# Dressing a helix for a basic, loop-built site

## The site

The target is UPF0146 protein Msm_0894 from the archaeon *Methanobrevibacter*, and the binder is a 71-residue helical minibinder. The site poses a mixed chemical problem. It is built mostly from loops, so the backbone offers hydrogen-bonding groups as well as side chains. Exposed greasy and aromatic groups sit close to several positive charges, with a negative charge at one edge. A binder has to cover the first without burying the second unpaired.

Target sequence: MWDDFAEFILTQATENPTRIVEIAVGKFDGVYQYLKRNENIEIIKTDILPNDDEVIKDDITNPNLELYENADIIYSIRPPSELQPHIERLSRKVDGTFIIKPLCNEDLNISSHKVKLKNYKKASFYIL

Starting binder sequence: QQQQRRLSPDQIDEIVEDLADLMKEEFGDNPDYDFLRRILRRILYKKGNRYEYFDYLYNRIRDRYEEYRQQ

Computed backbone of the complex, before any changes:
């Protein structure tokens, strides 16, 4: 499942370099490591409570837009329900492709009609 | 009267894999099975109160998680 999700993100990585941001970073970093191995990928991670030196502190409820303005792809894995509306608001402020993979593919806490469920091999996720 | 949807085999496998992975990430070798019960109930509630699947899914998730631990 996780390799399929990371592979889908790579299919969207059409720029050279492609700039990617992972937001609301948890303990799992398998997708980040998969993407980072690719030479044409520039990737950063953000979270309000960073768990290591590689994670940039940022509060998505009041984001530093400079972190996201030039990102081609922004993705989040298992974001807490209360952060999901803020991710959606950010998606209206910047041009990148927003991808959310919620726990157990549950419905997003987002009222927009533009959210689309996508299936790629064994991975299911939403594109804003 | 509400008709609840059945979970497909693929949906079941996704829940099992994702929650077993979450258990490994959060607890490693020291599982909190009360946490698993709480989060599984929440997931099934959000999927239309599919509590008929609870015992089956709980056992599948626990067995999958225990499989990861015993590497």
């Amino acid at each position: 499942m996780w390799d399929d999700f990371a592979e889908f993100i790579l299919t969207q990585a059409t720029e050279n370099p492609t700039r990617i941001v992972e937001i609301a970073v948890g303990k799992f970093d398998g997708v980040y490591q998969y993407l980072k191995r690719n030479e044409n990928i520039e990737i950063i991670k953000t979270d309000i409570l960073p768990n290591d030196d590689e994670v940039i502190k940022d509060d998505i409820t009041n984001p530093n837009l400079e972190l996201y303005e030039n990102a081609d792809i922004i993705y989040s894995i298992r974001p807490p329900s209360e952060l999901q509306p803020h991710i959606e608001r950010l998606s209206r402020k910047v041009d990148g492709t927003f991808i959310i993979k919620p726990l157990c593919n549950e419905d997003l806490n987002i009222s927009s009609h533009k959210v689309k469920l996508k299936n790629y091999k064994k991975a299911s996720f939403y594109i804003l | 009267q509400q008709q609840q949807r059945r979970l497909s085999p693929d949906q079941i496998d996704e829940i099992v894999e994702d929650l077993a992975d979450l258990m490994k990430e959060e607890f490693g070798d020291n599982p909190d099975y009360d946490f698993l019960r709480r989060i599984l109930r929440r997931i099934l509630y959000k999927k239309g109160n599919r509590y008929e699947y609870f015992d089956y899914l709980y056992n599948r998730i626990r067995d999958r998680y225990e499989e990861y631990r015993q590497q």

On the target, the greasy groups are M1, W2, F28 and L103, with C104 beside them. The positive charges are K27, R78, K101 and K122, and the negative one is E106. Every pose and every binding effect described here is computed from modelled structures, not measured.

## The second helix and the C104 loop

The first variant carries I43V, on the binder's helix 2. I43V is predicted to help binding, by a plain margin, and it becomes the current lead. The model of the starting design settles on no reliable placement, so I43 has no trustworthy contacts to compare. In the new model, V43 rests against the target's C104. Valine is slightly smaller than isoleucine and just as greasy, which may suit this spot, but without a clear "before" the reason stays open.

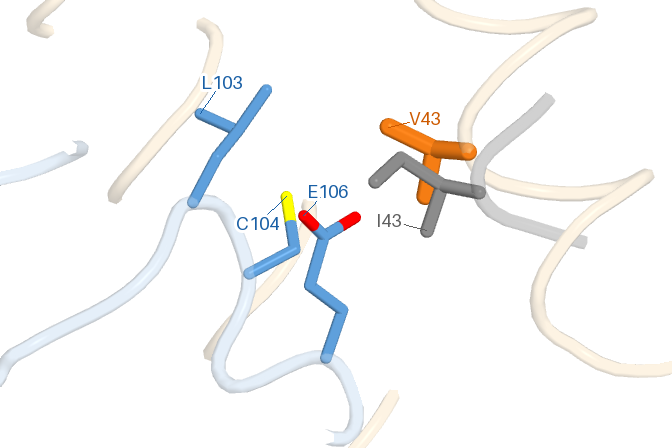
Close-up of I43V, with the target's L103, C104 and E106 drawn. Dashes in these pictures mark polar contacts in a single prediction; the text counts only contacts that most of the models share.

The next variant carries L19W, on helix 1. The predicted effect of L19W on binding is strongly negative, so the current lead stays. L19 lies against the target's L103 and C104, a greasy side chain on a largely greasy patch. With W19, the model no longer finds a dependable placement. Tryptophan is much bulkier than leucine, and the likely problem is a lack of room for it here.

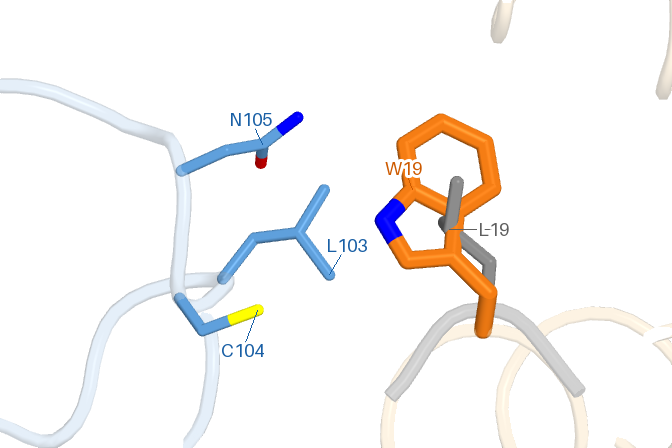
Close-up of L19W, with the target's L103, C104 and N105 drawn.

Next comes Q3N, in the loop ahead of helix 1. If Q3N is tested, it is expected to come out level with the current lead, which is kept. Neither Q3 nor N3 has a lasting contact with the target. Swapping one neutral polar side chain for a slightly shorter one, away from the interface, plausibly changes little.

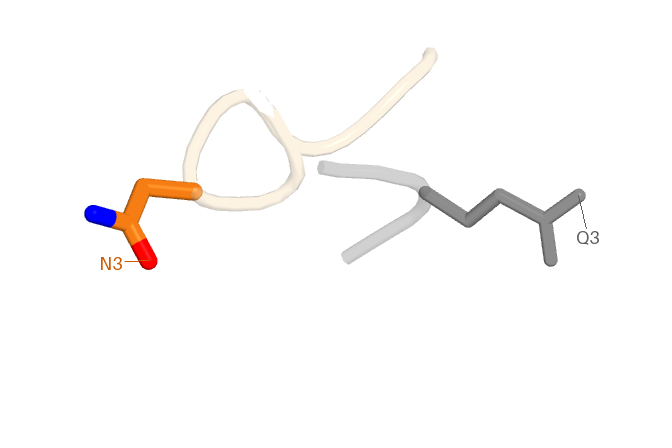
Close-up of Q3N, with the old binder laid onto the new pose and no target residue near enough to draw.

## Helix 1 beside W2, R78 and K27

This variant carries D21S, on helix 1. D21S is predicted to help binding, again by a plain margin, and it is carried forward as the current lead. D21 hydrogen-bonds to the target's W2; S21 keeps that bond and adds one to R78. Nearby, the binder's E14 shifts from the target's N105 to M1 and the backbone of S124, and E25 now rests on K27, while E26 gives up its salt bridge with that same lysine. A small, neutral hydroxyl seems to serve W2 and R78 together, though the shifts around it may contribute too.

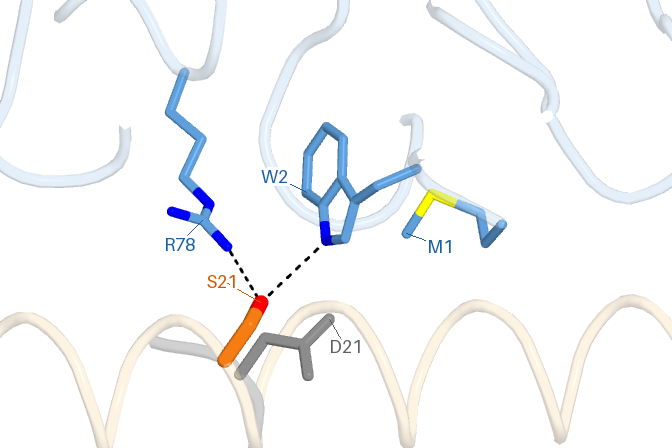
Close-up of D21S, with the target's M1, W2 and R78 drawn.

The following variant carries E25M, one helical turn further along. The predicted effect of E25M on binding is strongly negative, and the current lead stands. E25 lies against the target's K27 and F28. M25 leaves the model without a trustworthy pose, so there are no new contacts to read. Methionine can still offer grease to F28, but it removes a negative charge from a positively charged neighborhood, and that is the likelier cost.

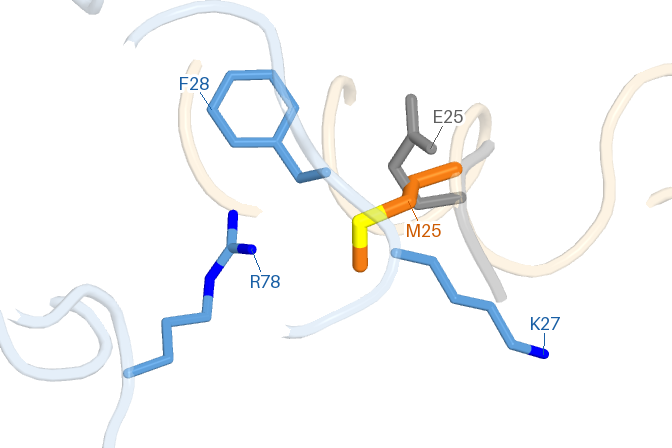
Close-up of E25M, with the target's K27, F28 and R78 drawn.

Two mutations come together in the next variant, E14A + E25D, both on helix 1. If the pair is tested, it should come out ahead of the current lead, by a plain margin in the prediction, and so it becomes the new lead. E14 touches the target's M1, forms a salt bridge with K101 and hydrogen-bonds to the backbone of S124; A14 keeps only the contact with M1. E25 lies on K27 and F28, whereas D25 touches G26 and F28, hydrogen-bonds to the backbone of K27 and F28, and forms a salt bridge with R78. Elsewhere, the binder's D10 pairs with the target's K122, E17 gains a backbone hydrogen bond to W2, and I15 leaves C104. The shorter acid's new polar contacts are a plausible source of the gain, but the pair alone cannot divide the credit.

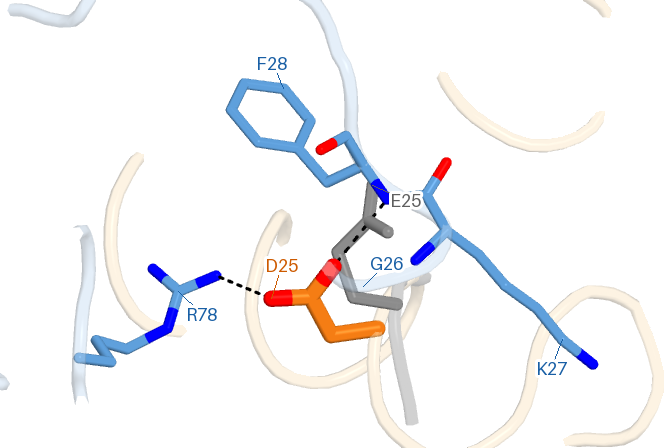
Close-up of E25D, with the old binder laid onto the new pose and the target's G26, K27, F28 and R78 drawn.

## The middle of helix 1

The next variant carries L22Y. L22Y is predicted to hurt binding, plainly though not drastically, and the current lead is kept. Both L22 and Y22 lie against the target's R78 and L103, so the direct contacts look alike. The one recorded loss is A14's contact with M1. Tyrosine is larger and more polar than leucine, but the contacts do not really explain the drop.

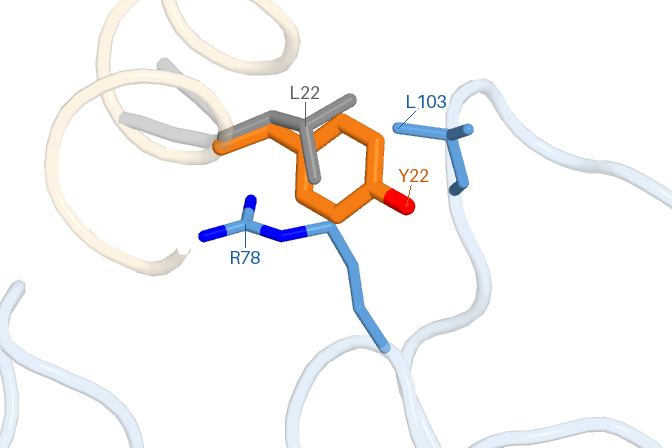
Close-up of L22Y, with the target's R78 and L103 drawn.

Nearby on the same helix, the next variant carries K24D. The predicted effect of K24D on binding is negative, by a plain margin, so the lead does not change. K24 rests on the target's F28. D24 leaves that ring and turns to K27, where it gains a salt bridge. The opposite charge finds its partner, yet the variant still loses ground, perhaps because a short, charged side chain gives the greasy F28 no cover.

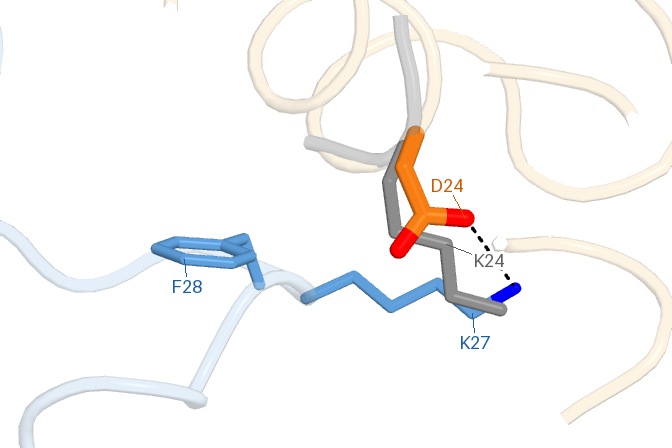
Close-up of K24D, with the target's K27 and F28 drawn.

Another pair follows, D25Q + I39L, with one mutation on helix 1 and the other on helix 2. If this pair is tested, it is expected to fall far behind the current lead, which stays. D25 contacts G26 and F28, hydrogen-bonds to the backbone of K27 and F28, and forms a salt bridge with R78; Q25 keeps G26 and only a hydrogen bond to R78. I39 lies on the target's L103, and L39 hardly reaches it. The binder's A14 also loses M1, D18 its salt bridge with K101, and S21 its backbone hydrogen bond to R78, while I15 regains C104. Losing the negative charge at 25 is a likely cost, but the share owed to I39L is unknown.

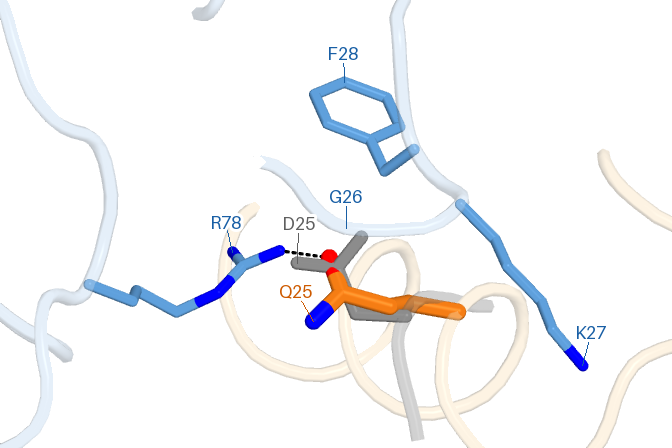
Close-up of D25Q, with the target's G26, K27, F28 and R78 drawn.

## D18 between R78 and K101

The next variant joins D18V + L22D, both on helix 1. Together they are predicted to hurt binding badly, and the current lead is kept. D18 forms salt bridges with the target's R78 and K101, hydrogen-bonds to the backbone of C104, makes a backbone hydrogen bond to R78, and touches M1, L103 and C104. L22 covers R78 and L103. The model gives the variant no reliable pose. Valine cannot answer the two positive charges, and aspartate is a poor match for L103, so either mutation could be to blame.

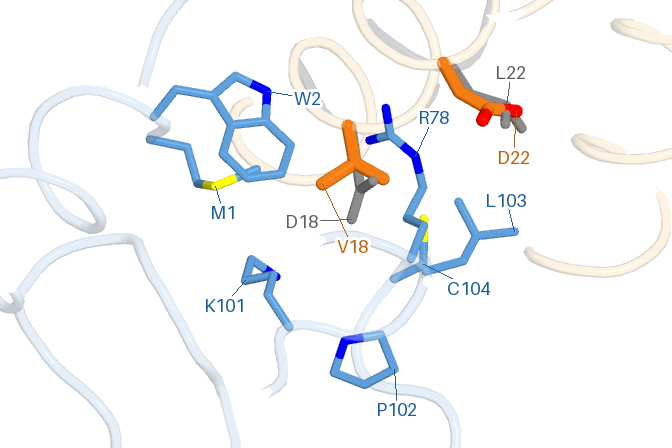
Close-up of D18V and L22D, with the variant laid onto the earlier design's pose and the target's M1, W2, R78, K101, P102, L103 and C104 drawn.

D18N then changes position 18 alone. The predicted effect of D18N on binding is strongly negative, and the lead stands. The contacts at stake are those just described for D18, and with N18 the model again finds no dependable placement. Asparagine is nearly the same size as aspartate and still polar, but it has no charge. That makes the negative charge, set between R78 and K101, the likely need.

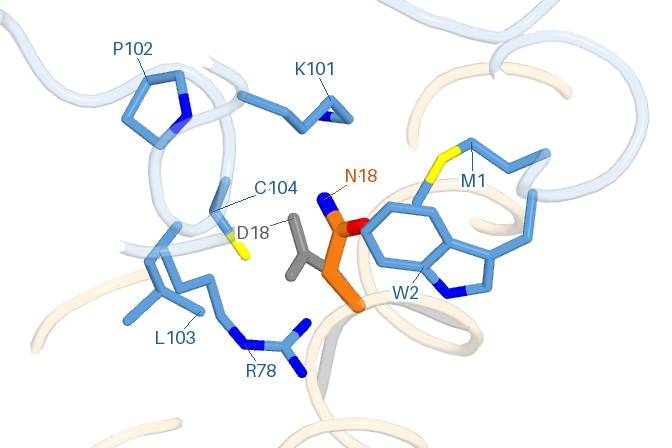
Close-up of D18N, with the variant laid onto the earlier design's pose and the target's M1, W2, R78, K101, P102, L103 and C104 drawn.

## The G26–F28 loop

This variant carries D25E, which restores the longer acid while A14 stays in place. If D25E is tested, it should come out far behind the current lead, according to the model, so D25 is kept. E25 holds the salt bridge with the target's R78 and the contact with F28, but loses G26 and the hydrogen bonds to the backbone of K27 and F28. The binder's D10 also loses its salt bridge with K122, and S21 loses W2 packing and a backbone hydrogen bond to R78. Charge is unchanged, so the extra length of glutamate is the probable fault. The result also supports D25 as a real contributor to the earlier paired gain.

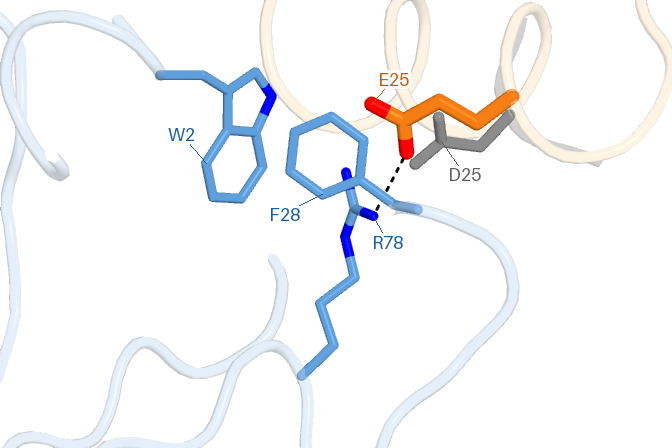
Close-up of D25E, with the old binder laid onto the new pose and the target's W2, F28 and R78 drawn.

Next is K24L, beside it on helix 1. K24L is predicted to help binding, by a plain margin, and it becomes the current lead. K24 rests on the target's F28 alone; L24 covers both K27 and F28. The binder's E17 also gains contact with W2, while D10 loses its salt bridge with K122. A greasy side chain suits the phenylalanine, and removing a positive charge from beside K27 may also help.

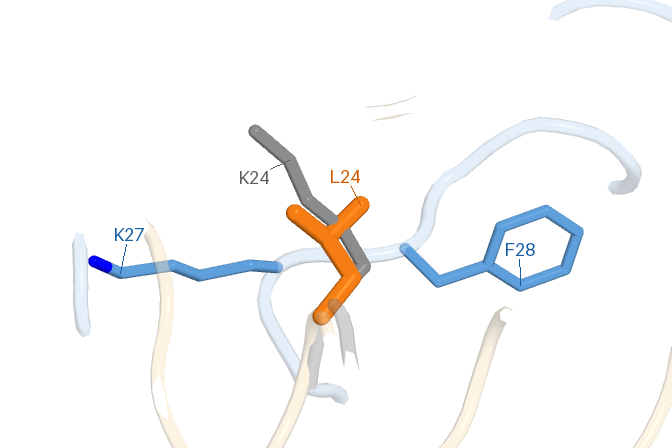
Close-up of K24L, with the target's K27 and F28 drawn.

## R78, L103 and the E106 edge

L22Y appears again, now with L24 alongside it. The predicted effect of L22Y on binding is neutral this time, and the current lead is kept. Y22 touches the target's R78 and L103, just as L22 does. The same mutation costs binding when residue 24 is lysine and not when it is leucine, so its effect depends on its surroundings. The contacts do not show why.

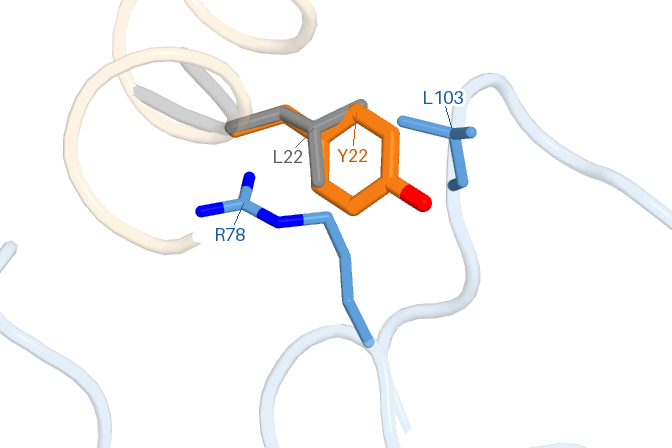
Close-up of L22Y, with the target's R78 and L103 drawn.

On helix 2, the next variant carries K46N. If K46N is tested, it is expected to come out level with the current lead, which stays. K46 forms a salt bridge with the target's E106; N46, shorter and uncharged, scarcely reaches it. The binder's E17 also loses W2. That the prediction hardly moves suggests this salt bridge, at the edge of the site, adds little.

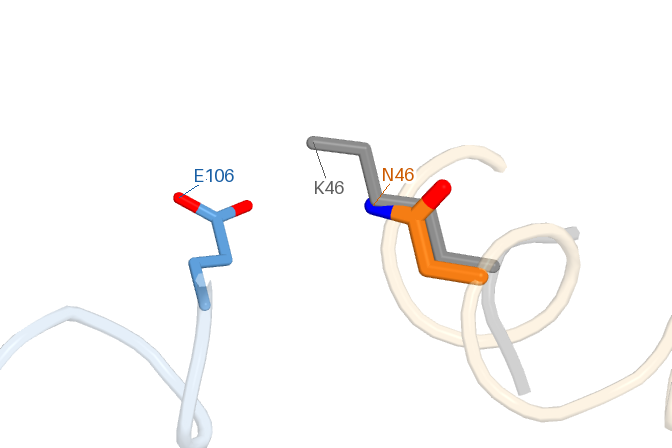
Close-up of K46N, with the target's E106 drawn.

D25Q now comes without a partner. D25Q is predicted to hurt binding severely, and the current lead is retained. D25 touches the target's G26, hydrogen-bonds to the backbone of K27 and F28, and forms a salt bridge with R78. Q25 keeps G26 but has only a hydrogen bond to R78. The binder's E17 loses W2, L24 loses K27, and S21 loses its backbone hydrogen bond to R78; new contacts from K46 to E106 and from K47 to the backbone of C104 do not make up for this. Glutamine is polar but neutral, so the missing charge is again the likely reason.

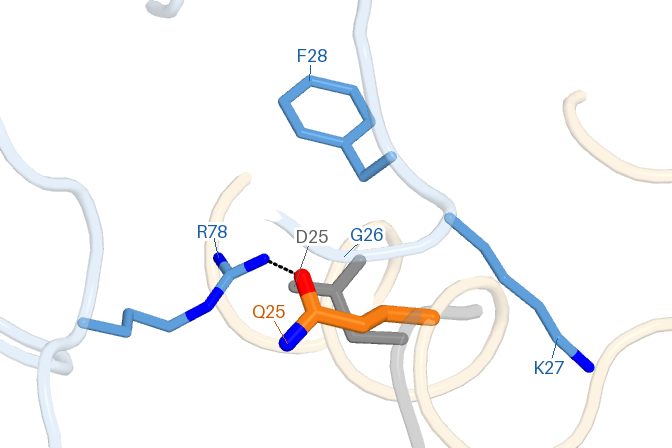
Close-up of D25Q, with the target's G26, K27, F28 and R78 drawn.

## The assembled design

The overall best is the lead that K24L produced. It carries I43V, D21S, E14A, E25D and K24L, and it is predicted to bind far better than the starting design, with a confidently modelled interface.

Final binder sequence: QQQQRRLSPDQIDAIVEDLASLMLDEFGDNPDYDFLRRILRRVLYKKGNRYEYFDYLYNRIRDRYEEYRQQ

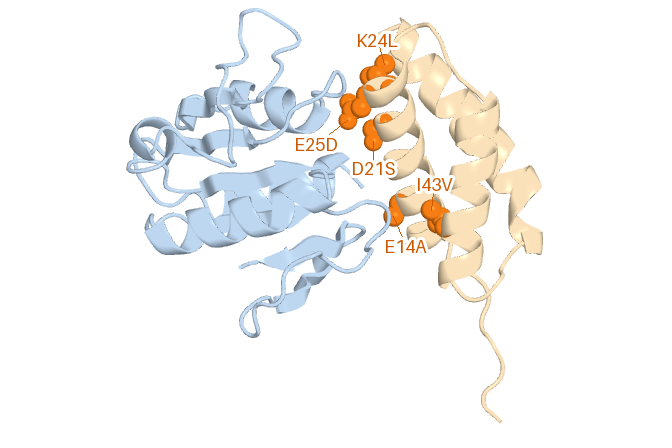
The whole final complex, with the target in pale blue, the binder in pale orange and the side chains that differ from the start as orange spheres.

## What this target wants from a binder

The predictions favor a first helix that carries most of the interface, with acids and greasy side chains each in their own places. Position 18 wants aspartate, between the target's R78 and K101; neutral asparagine fails there even at nearly the same size. Position 25 also wants aspartate, to pair with R78 and reach the backbone of K27 and F28. Glutamate is too long in the final setting, and uncharged side chains do badly.

Between these acids, the helix needs grease. Leucine suits position 19, against L103 and C104, where tryptophan is predicted to be too much. Leucine at 24 covers F28 better than lysine or aspartate does. Position 22 takes leucine safely, and tyrosine only when residue 24 is leucine; aspartate there was modelled only alongside the loss of D18, so its own cost is unknown. Serine at 21 serves W2 and R78, and alanine at 14 is compatible with M1, though its separate effect is untested.

On the second helix, valine at 43 is favored against C104. I39 covers L103, but its replacement by leucine was never separated from D25Q. Position 46 is tolerant despite its salt bridge with E106, and position 3 lies clear of the target. The main things to avoid are neutralizing the acids at 18 and 25, and trading cover over F28 for one more salt bridge with K27.